Biochemist: This site mixes greasy leucine and isoleucine side chains with arginines, glutamines and a histidine. How does a small binder cover the former while satisfying the latter? The target is an IrrE N-terminal-like domain-containing protein from a Candidatus Saccharibacteria bacterium.

Target sequence: MPKILSSVLLLEQLQRDYPKIDFVAANRFSWHGGSRVVSYRPESLSSEKSTHTLLHEVGHALLKHADYTTDIQLLQMEVAAWVKAHELAEAYGITLDQDHIEDCTDSYRDWLHVRSTCPTCYARSLQINQTTYRCHNCQTTWHVTRSRLCRPYRRRNERI

Starting 63-residue minibinder: SILEKAKRLASQSDDKLIAFIDSLIKEGTPESRRIWNEVIKLAEEYNLLSPSTVEQIKILFGF

Predicted structure:
């Protein structure tokens, strides 16, 4: 069965099975908790990667992910979305590339490690608000960019 | 007692209690893990650290 047809069939089945989720064509895949919209990129549906990304965003939708206050909570939400994506894949008879999922999760762990490491003493540090970390060892504070939900992975050059 | 130590450190600053927990994790012995588990439980029970701080420690440090 062609992968193009498989991804289109999956989208149609998801729309049928989850009528409360509004699937909307856009310029990227994402989940919008306030409007209960899953955006998808029509020109990307021809790729095997799109199946993973689509199920990941539906995972966020089914878990009703919306607000978080720490990078750790974001990581937990992303991991949970992949667990849900795996459950969905099983229900639809789809095999996901587990190495890809692990790479996506590892990208978040790497991103978290960089953001949470004290620039002075390298102690693993805790977040005190959405844009600030504080080292318990040397009391250095530093700023990070505000993170965004609804990404299956973090790109290498994302601002800290 | 472990409780009295945890309360004393927290009264000085959150950083002091967090540093103690971090040192137990870094030590990594069975005894230090037992103490770590007790300190986290007490920090939660007696509100010595915020829920957000406890959650982050459990996930980032202890696992």

Structural biologist: Every structure and outcome here is a computed prediction, and none comes from an assay. The binder's second helix lies against target His136 and Arg134, while its fourth meets Ile72, Gln73 and Leu126. The template is the best design so far, and each design is made from it and compared with it.

Biochemist: Binder Ala19 grazes target His136. Is the A19E design predicted to bind more tightly than the template?

Structural biologist: No, less tightly. Glutamate only brushes His136 and Asn137, so it may bring charge to the interface without finding a partner.

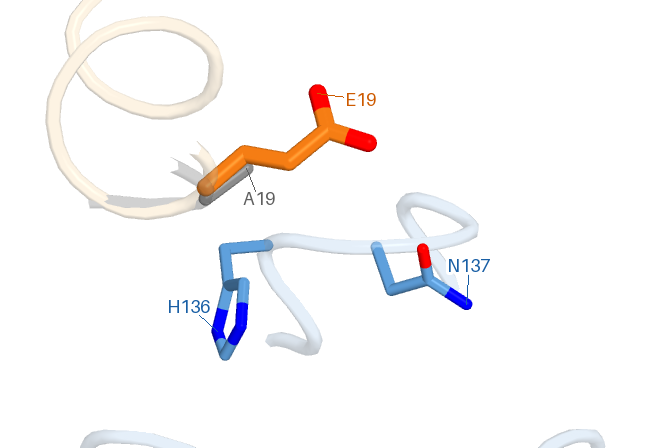
A19E near target His136 and Asn137, with the old side chain gray, the new one orange and target residues blue. The close-ups each come from a single predicted structure, whose polar contacts are dashed; the discussion ignores those that don't recur across predictions.

Biochemist: Take A19M, D22A, Q56E and F61I together. Binder Asp22 hydrogen-bonds to target His136, beside Ala19; Gln56 sits against Thr70, Ile72, Leu126 and Gln127, bonding to the last one's backbone; Phe61 has no steady partner. Do they help or harm predicted binding?

Structural biologist: They harm it greatly, leaving no reliable pose. Alanine cannot make Asp22's hydrogen bond, and glutamate lacks Gln56's amide donor, but no single substitution can be blamed.

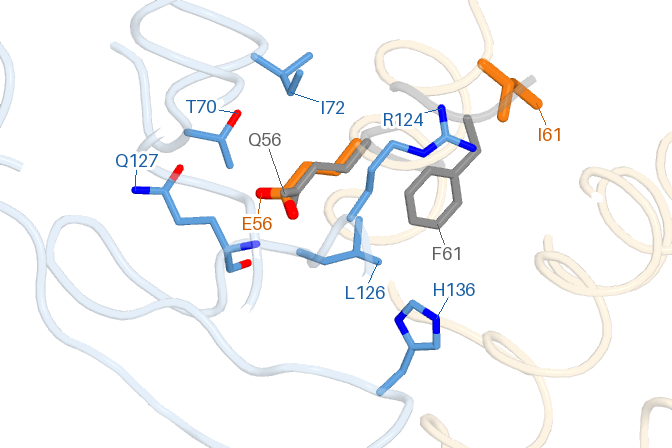
Q56E and F61I laid onto the template's pose, near target Ile72, Arg124, Leu126 and Gln127.

Biochemist: Binder Asp15 forms a salt bridge with target Arg134, and both it and Asp22 touch His136. Is D15L with D22N a predicted upgrade?

Structural biologist: No, a downgrade. Leu15 rests against Arg134, His136 and Gln139, and binder Asp14 takes over the salt bridge. Asn22 touches His136 without the hydrogen bond. This patch seems to prefer the original acids.

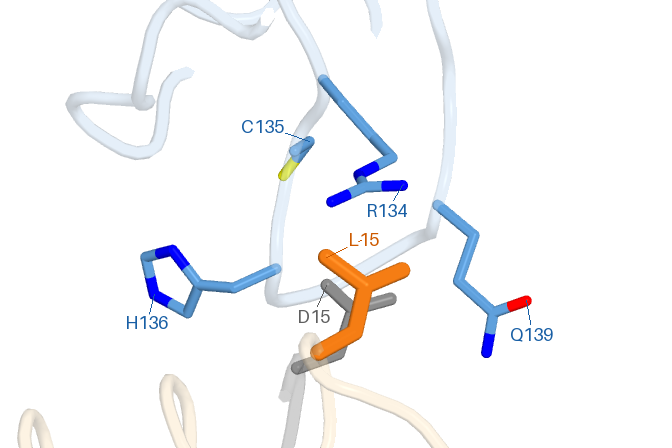
D15L beside target Arg134, His136 and Gln139.

Biochemist: What about A19D, E55R, I59V and F61A? Binder Ala19 and Phe61 make little contact, but Glu55 hydrogen-bonds to target Gln73, and Ile59 leans on Ile72 and Gln76. Is modelled binding tighter?

Structural biologist: No, far weaker, with no dependable placement. Reversing a charge and trimming hydrophobic side chains could each contribute.

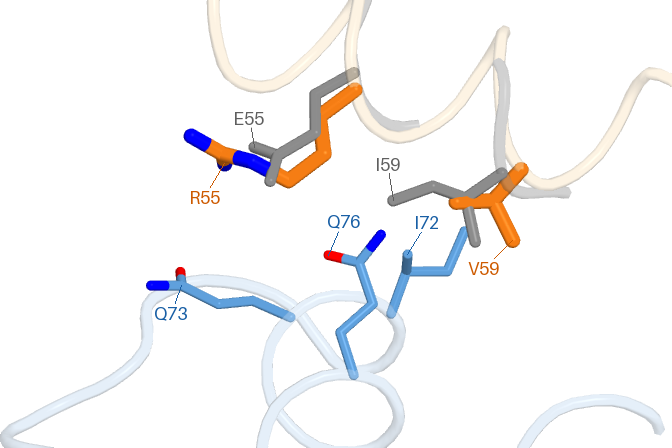
I59V and E55R near target Ile72, Gln73 and Gln76.

Biochemist: D22G alone removes the binder side chain bonded to target His136. Is that expected to help or harm?

Structural biologist: To harm, severely, and the complex becomes uncertain. Glycine gives up the hydrogen bond and probably loosens the helix too.

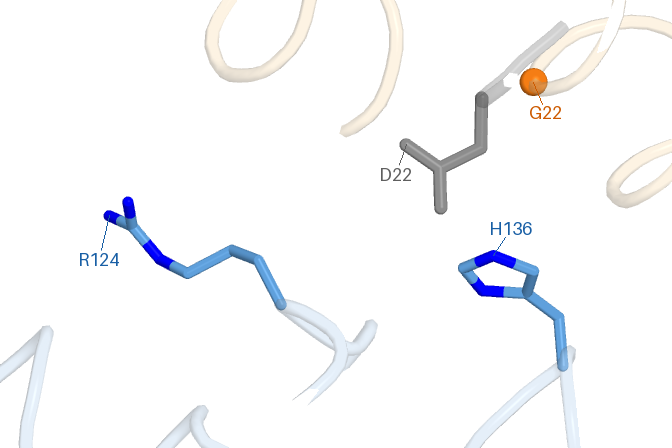
D22G near target Arg124 and His136.

Biochemist: Consider D15P, A19P, I57K and F63Q. Binder Asp15 pairs with target Arg134, Ala19 skims His136, Ile57 contacts Leu126, and Phe63 just reaches Arg124. An upgrade in the predictions?

Structural biologist: No, a steep downgrade, without a credible pose. Prolines can disrupt a helix, and lysine puts charge at a hydrophobic contact, though their effects cannot be separated.

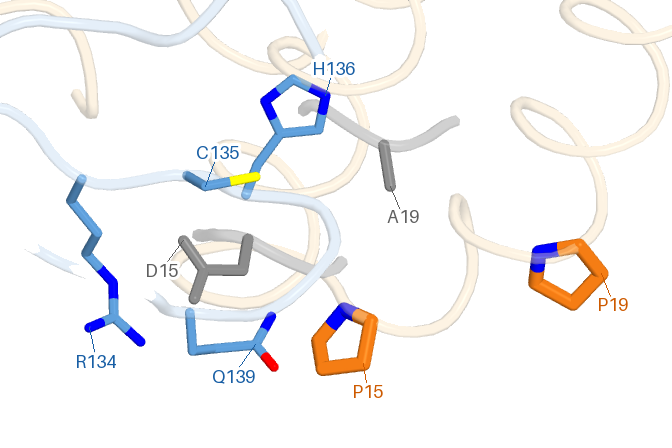
D15P and A19P laid onto the template's pose, near target Arg134, His136 and Gln139.

Biochemist: L3A and I25A shrink binder residues with no steady target contact. Is predicted binding tighter?

Structural biologist: Yes, tighter, and this design becomes the template. Neither alanine engages the target, so the contacts don't explain the gain.

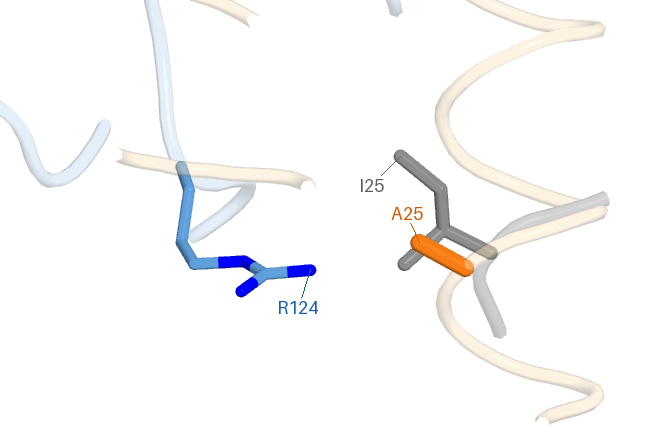
I25A with target Arg124 nearby.

Biochemist: Binder Ile18 nestles against target Leu126 and His136. Tell me plainly whether I18Y helps or harms modelled binding.

Structural biologist: It harms it badly, and no convincing pose emerges. The ring may be too bulky for that space.

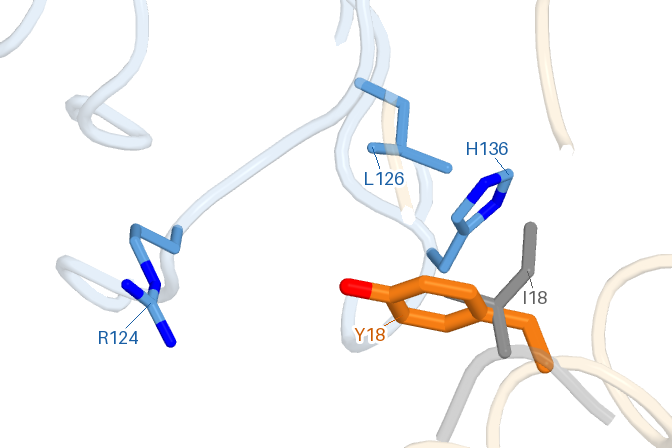
I18Y near target Arg124, Leu126 and His136.

Biochemist: Binder Thr53 hardly reaches target Leu126. Is T53K a predicted upgrade?

Structural biologist: Yes, and it is carried forward. Lys53 lies against Leu126, while binder Phe61 loses a contact it had with that residue in the template. The longer side chain probably supplies useful reach.

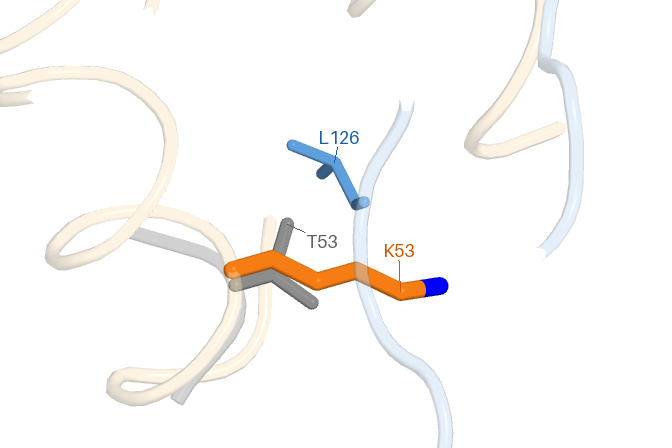
T53K beside target Leu126.

Biochemist: I2V shortens a first-helix binder residue with no lasting target contact. Is tighter binding expected?

Structural biologist: No, about as tight, so the template stays. Valine makes no steady contact either, and the missing carbon seems unimportant.

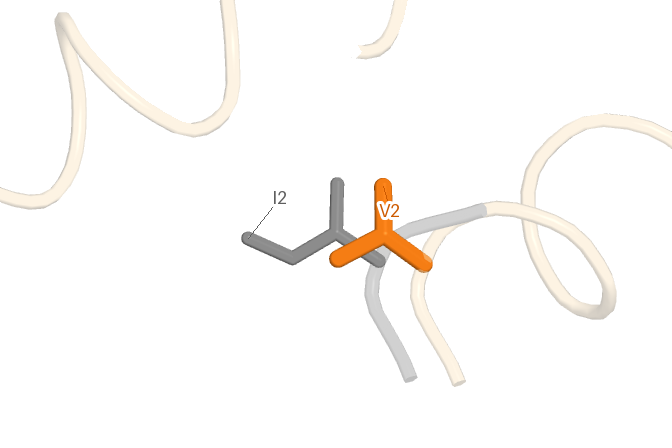
I2V, with no target residue close enough to draw.

Biochemist: Binder Leu60 rests on target Ile72. Does L60N help or harm in the model?

Structural biologist: It does great harm, and the binder has no trustworthy placement. Asparagine is similar in size but polar, which suggests this position needs a hydrophobic side chain.

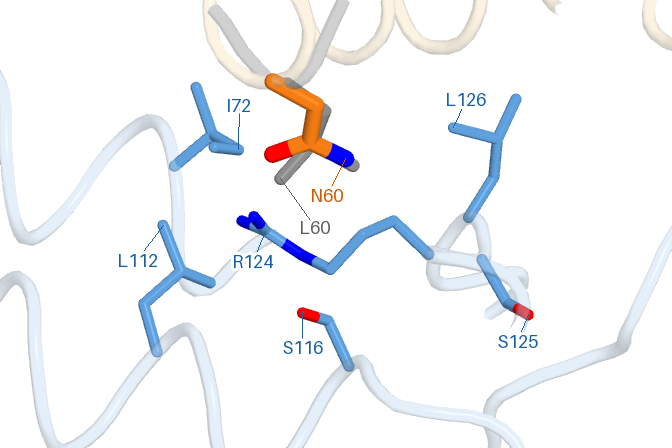
L60N laid onto the template's pose, near target Ile72, Leu112, Ser116 and Arg124.

Biochemist: Binder Ile18 touches target Leu126 and His136, and Ile59 touches Ile72. Is I18S with I59W a predicted upgrade?

Structural biologist: No, a large downgrade. Trp59 reaches Ile72, Leu75 and Leu112, while Ser18 keeps only His136. Lost hydrophobic cover at 18 or crowding at 59 could be responsible.

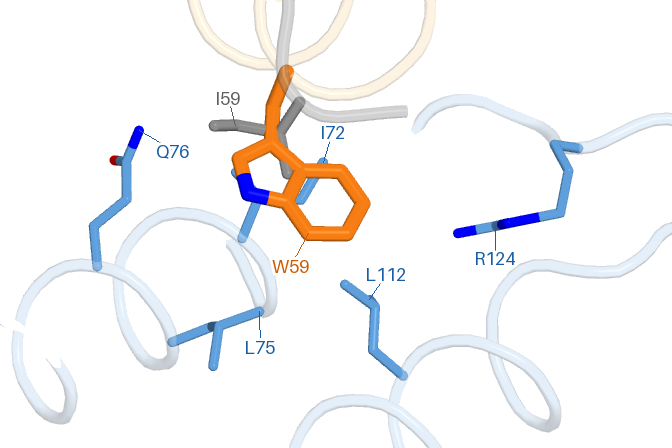
I59W among target Ile72, Leu75 and Leu112.

Biochemist: Trp36, in the binder's third helix, has no steady target partner. Does W36F tighten computed binding?

Structural biologist: No, it stays about level and is not adopted. Phe36 has no partner either, and binder Ile18 slips off target Leu126 at no evident cost. Either ring seems acceptable at 36.

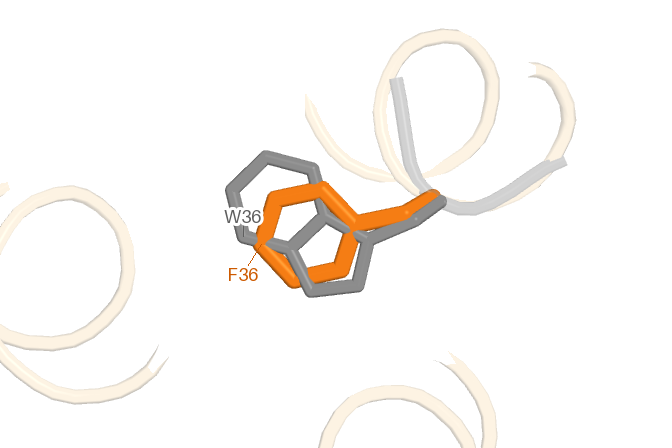
W36F, with no target residue within drawing range.

Biochemist: K53E reverses the charge of the binder side chain lying on target Leu126. Is it predicted to help or harm?

Structural biologist: Neither, really, so lysine stays. Glutamate also lies on Leu126, suggesting that reach matters more here than the sign of the charge.

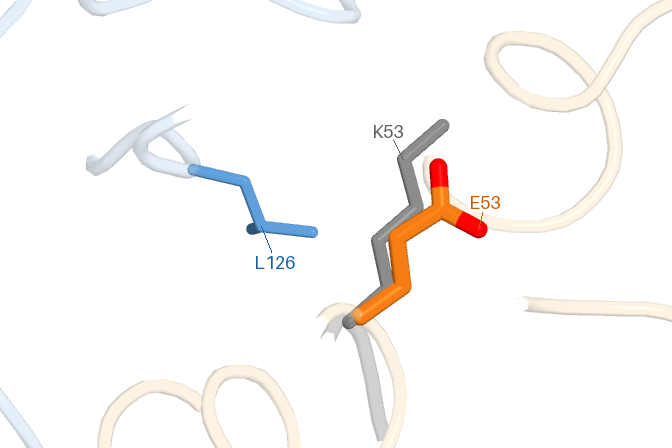
K53E against target Leu126.

Biochemist: W36F, K41R, G62L and F63L replace binder residues that all lack steady target contacts in the template. A predicted upgrade?

Structural biologist: Yes, and this becomes the template. Of the new residues, only Leu63 even grazes the target, at Arg109 and Leu112. However, binder Asp22 gains a salt bridge with Arg124, and Leu60 moves from Ile72 to Ser116 and Arg124. The substitutions may reseat the fourth helix. W36F alone was neutral, and the others cannot be credited individually.

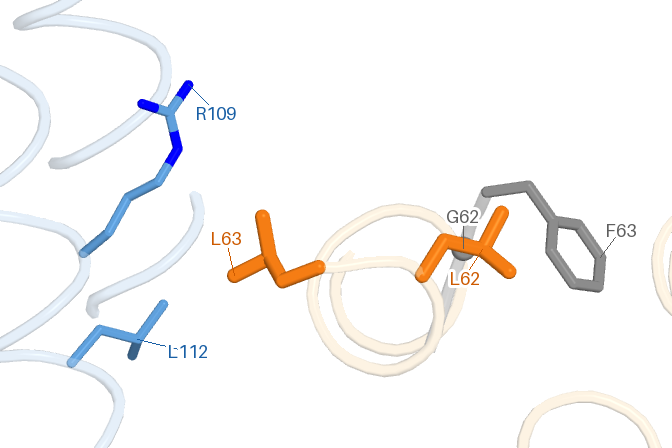
F63L and G62L near target Arg109 and Leu112, with the old binder laid onto the new pose.

Biochemist: Now D22H, K53I, I59T and F61H. Binder Asp22 bonds to target Arg124 and His136, Lys53 touches Leu126, and Ile59 touches Ile72. Phe61 now lies against Arg124, with a backbone hydrogen bond to it. Is modelled binding tighter?

Structural biologist: No, much weaker. His22 touches His136 but loses both polar bonds, His61 leaves Arg124, and Leu60 loses target Leu112 and Ser116. Ile53 keeps Leu126, and Thr59 keeps Ile72 while adding a hydrogen bond to Gln76, which apparently cannot offset those losses.

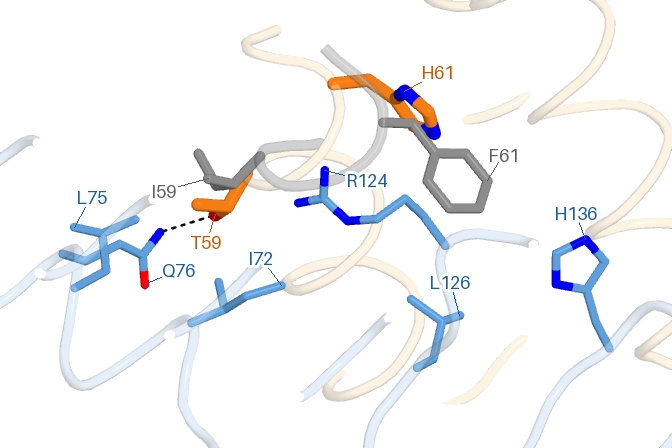
I59T and F61H near target Ile72, Gln76 and Arg124.

Biochemist: Binder Gln56 bonds to the backbone of target Gln127 amid Thr70, Ile72 and Leu126, and Phe61 holds Arg124. Do Q56F and F61E help or harm predicted binding?

Structural biologist: They harm it greatly, and the pose is unresolved. Phenylalanine cannot replace the amide's hydrogen bond, and glutamate removes the ring at 61. Either could matter.

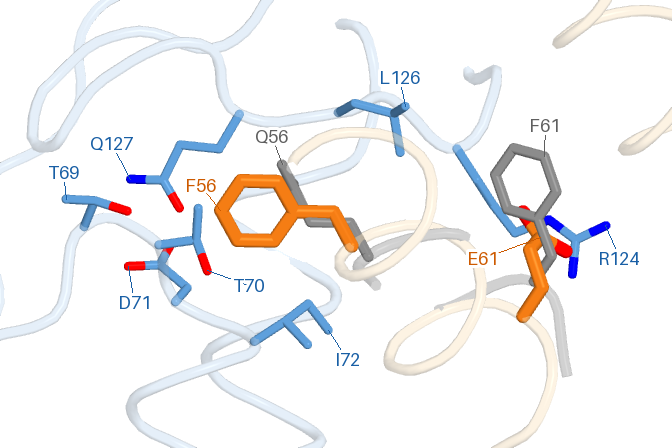
Q56F and F61E laid onto the template's pose, near target Thr70, Ile72, Arg124 and Gln127.

Biochemist: In this template, binder Ile18 touches only target His136. Is I18F a predicted upgrade?

Structural biologist: No, a large downgrade. Phe18 reaches Leu126 as well, but binder Asp15 loses its hydrogen bond to Gln139, Leu60 leaves Ser116, and Phe61 loses its bond to Arg124. As with tyrosine, bulk is the likely problem, perhaps levering neighboring contacts apart.

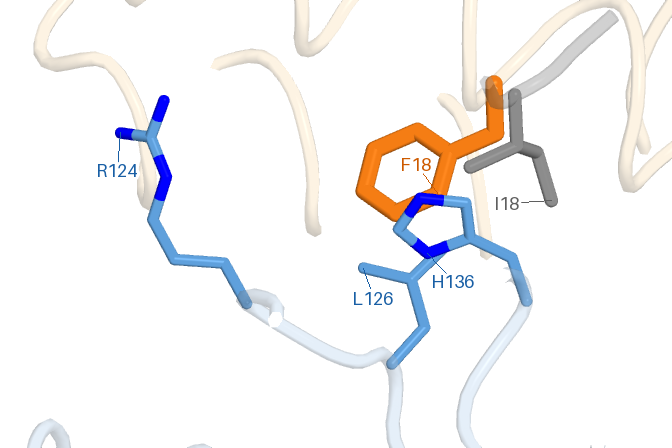
I18F near target Arg124, Leu126 and His136.

Biochemist: Which design comes out best overall?

Structural biologist: The one carrying L3A, I25A, W36F, K41R, T53K, G62L and F63L. It is predicted to bind far better than the start, with a confidently modelled interface.

Final sequence: SIAEKAKRLASQSDDKLIAFIDSLAKEGTPESRRIFNEVIRLAEEYNLLSPSKVEQIKILFLL

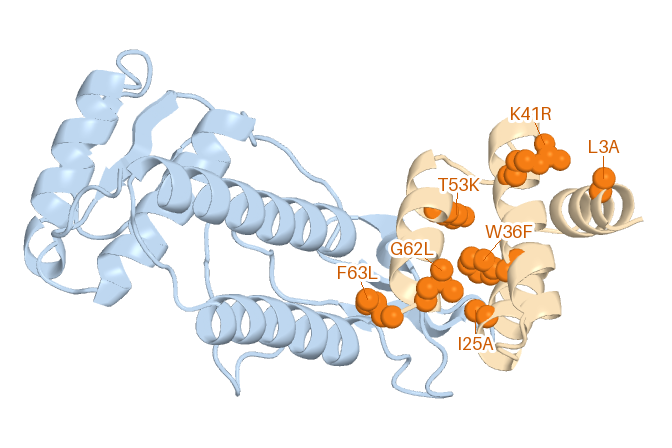
The final complex, with the target pale blue, the binder pale orange and side chains that differ from the start as orange spheres.

Biochemist: So what does this target want from a binder?

Structural biologist: On the binder's second helix, the predictions favor two acids around a compact hydrophobic residue: Asp15 for target Arg134 and Gln139, Asp22 for Arg124 and His136, and Ile18 against His136.

On the fourth, they favor Glu55 bonding to target Gln73, Gln56 bonding to the Gln127 backbone, and a long side chain at 53 joining Ile57 on Leu126. Hydrophobic Ile59 covers Ile72, Leu60 meets Leu112, Ser116 and Arg124, and Phe61 lies against Arg124. Support for Asp15, Glu55, Gln56, Ile57, Ile59 and Phe61 is less direct, since they change only in combinations.

The predictions disfavor aromatic rings at 18, glutamate at 19, glycine at 22 and asparagine at 60, and helix prolines look risky. They also reward some substitutions outside the direct contacts, whereas a bigger side chain that touches more of the target can leave the whole design worse.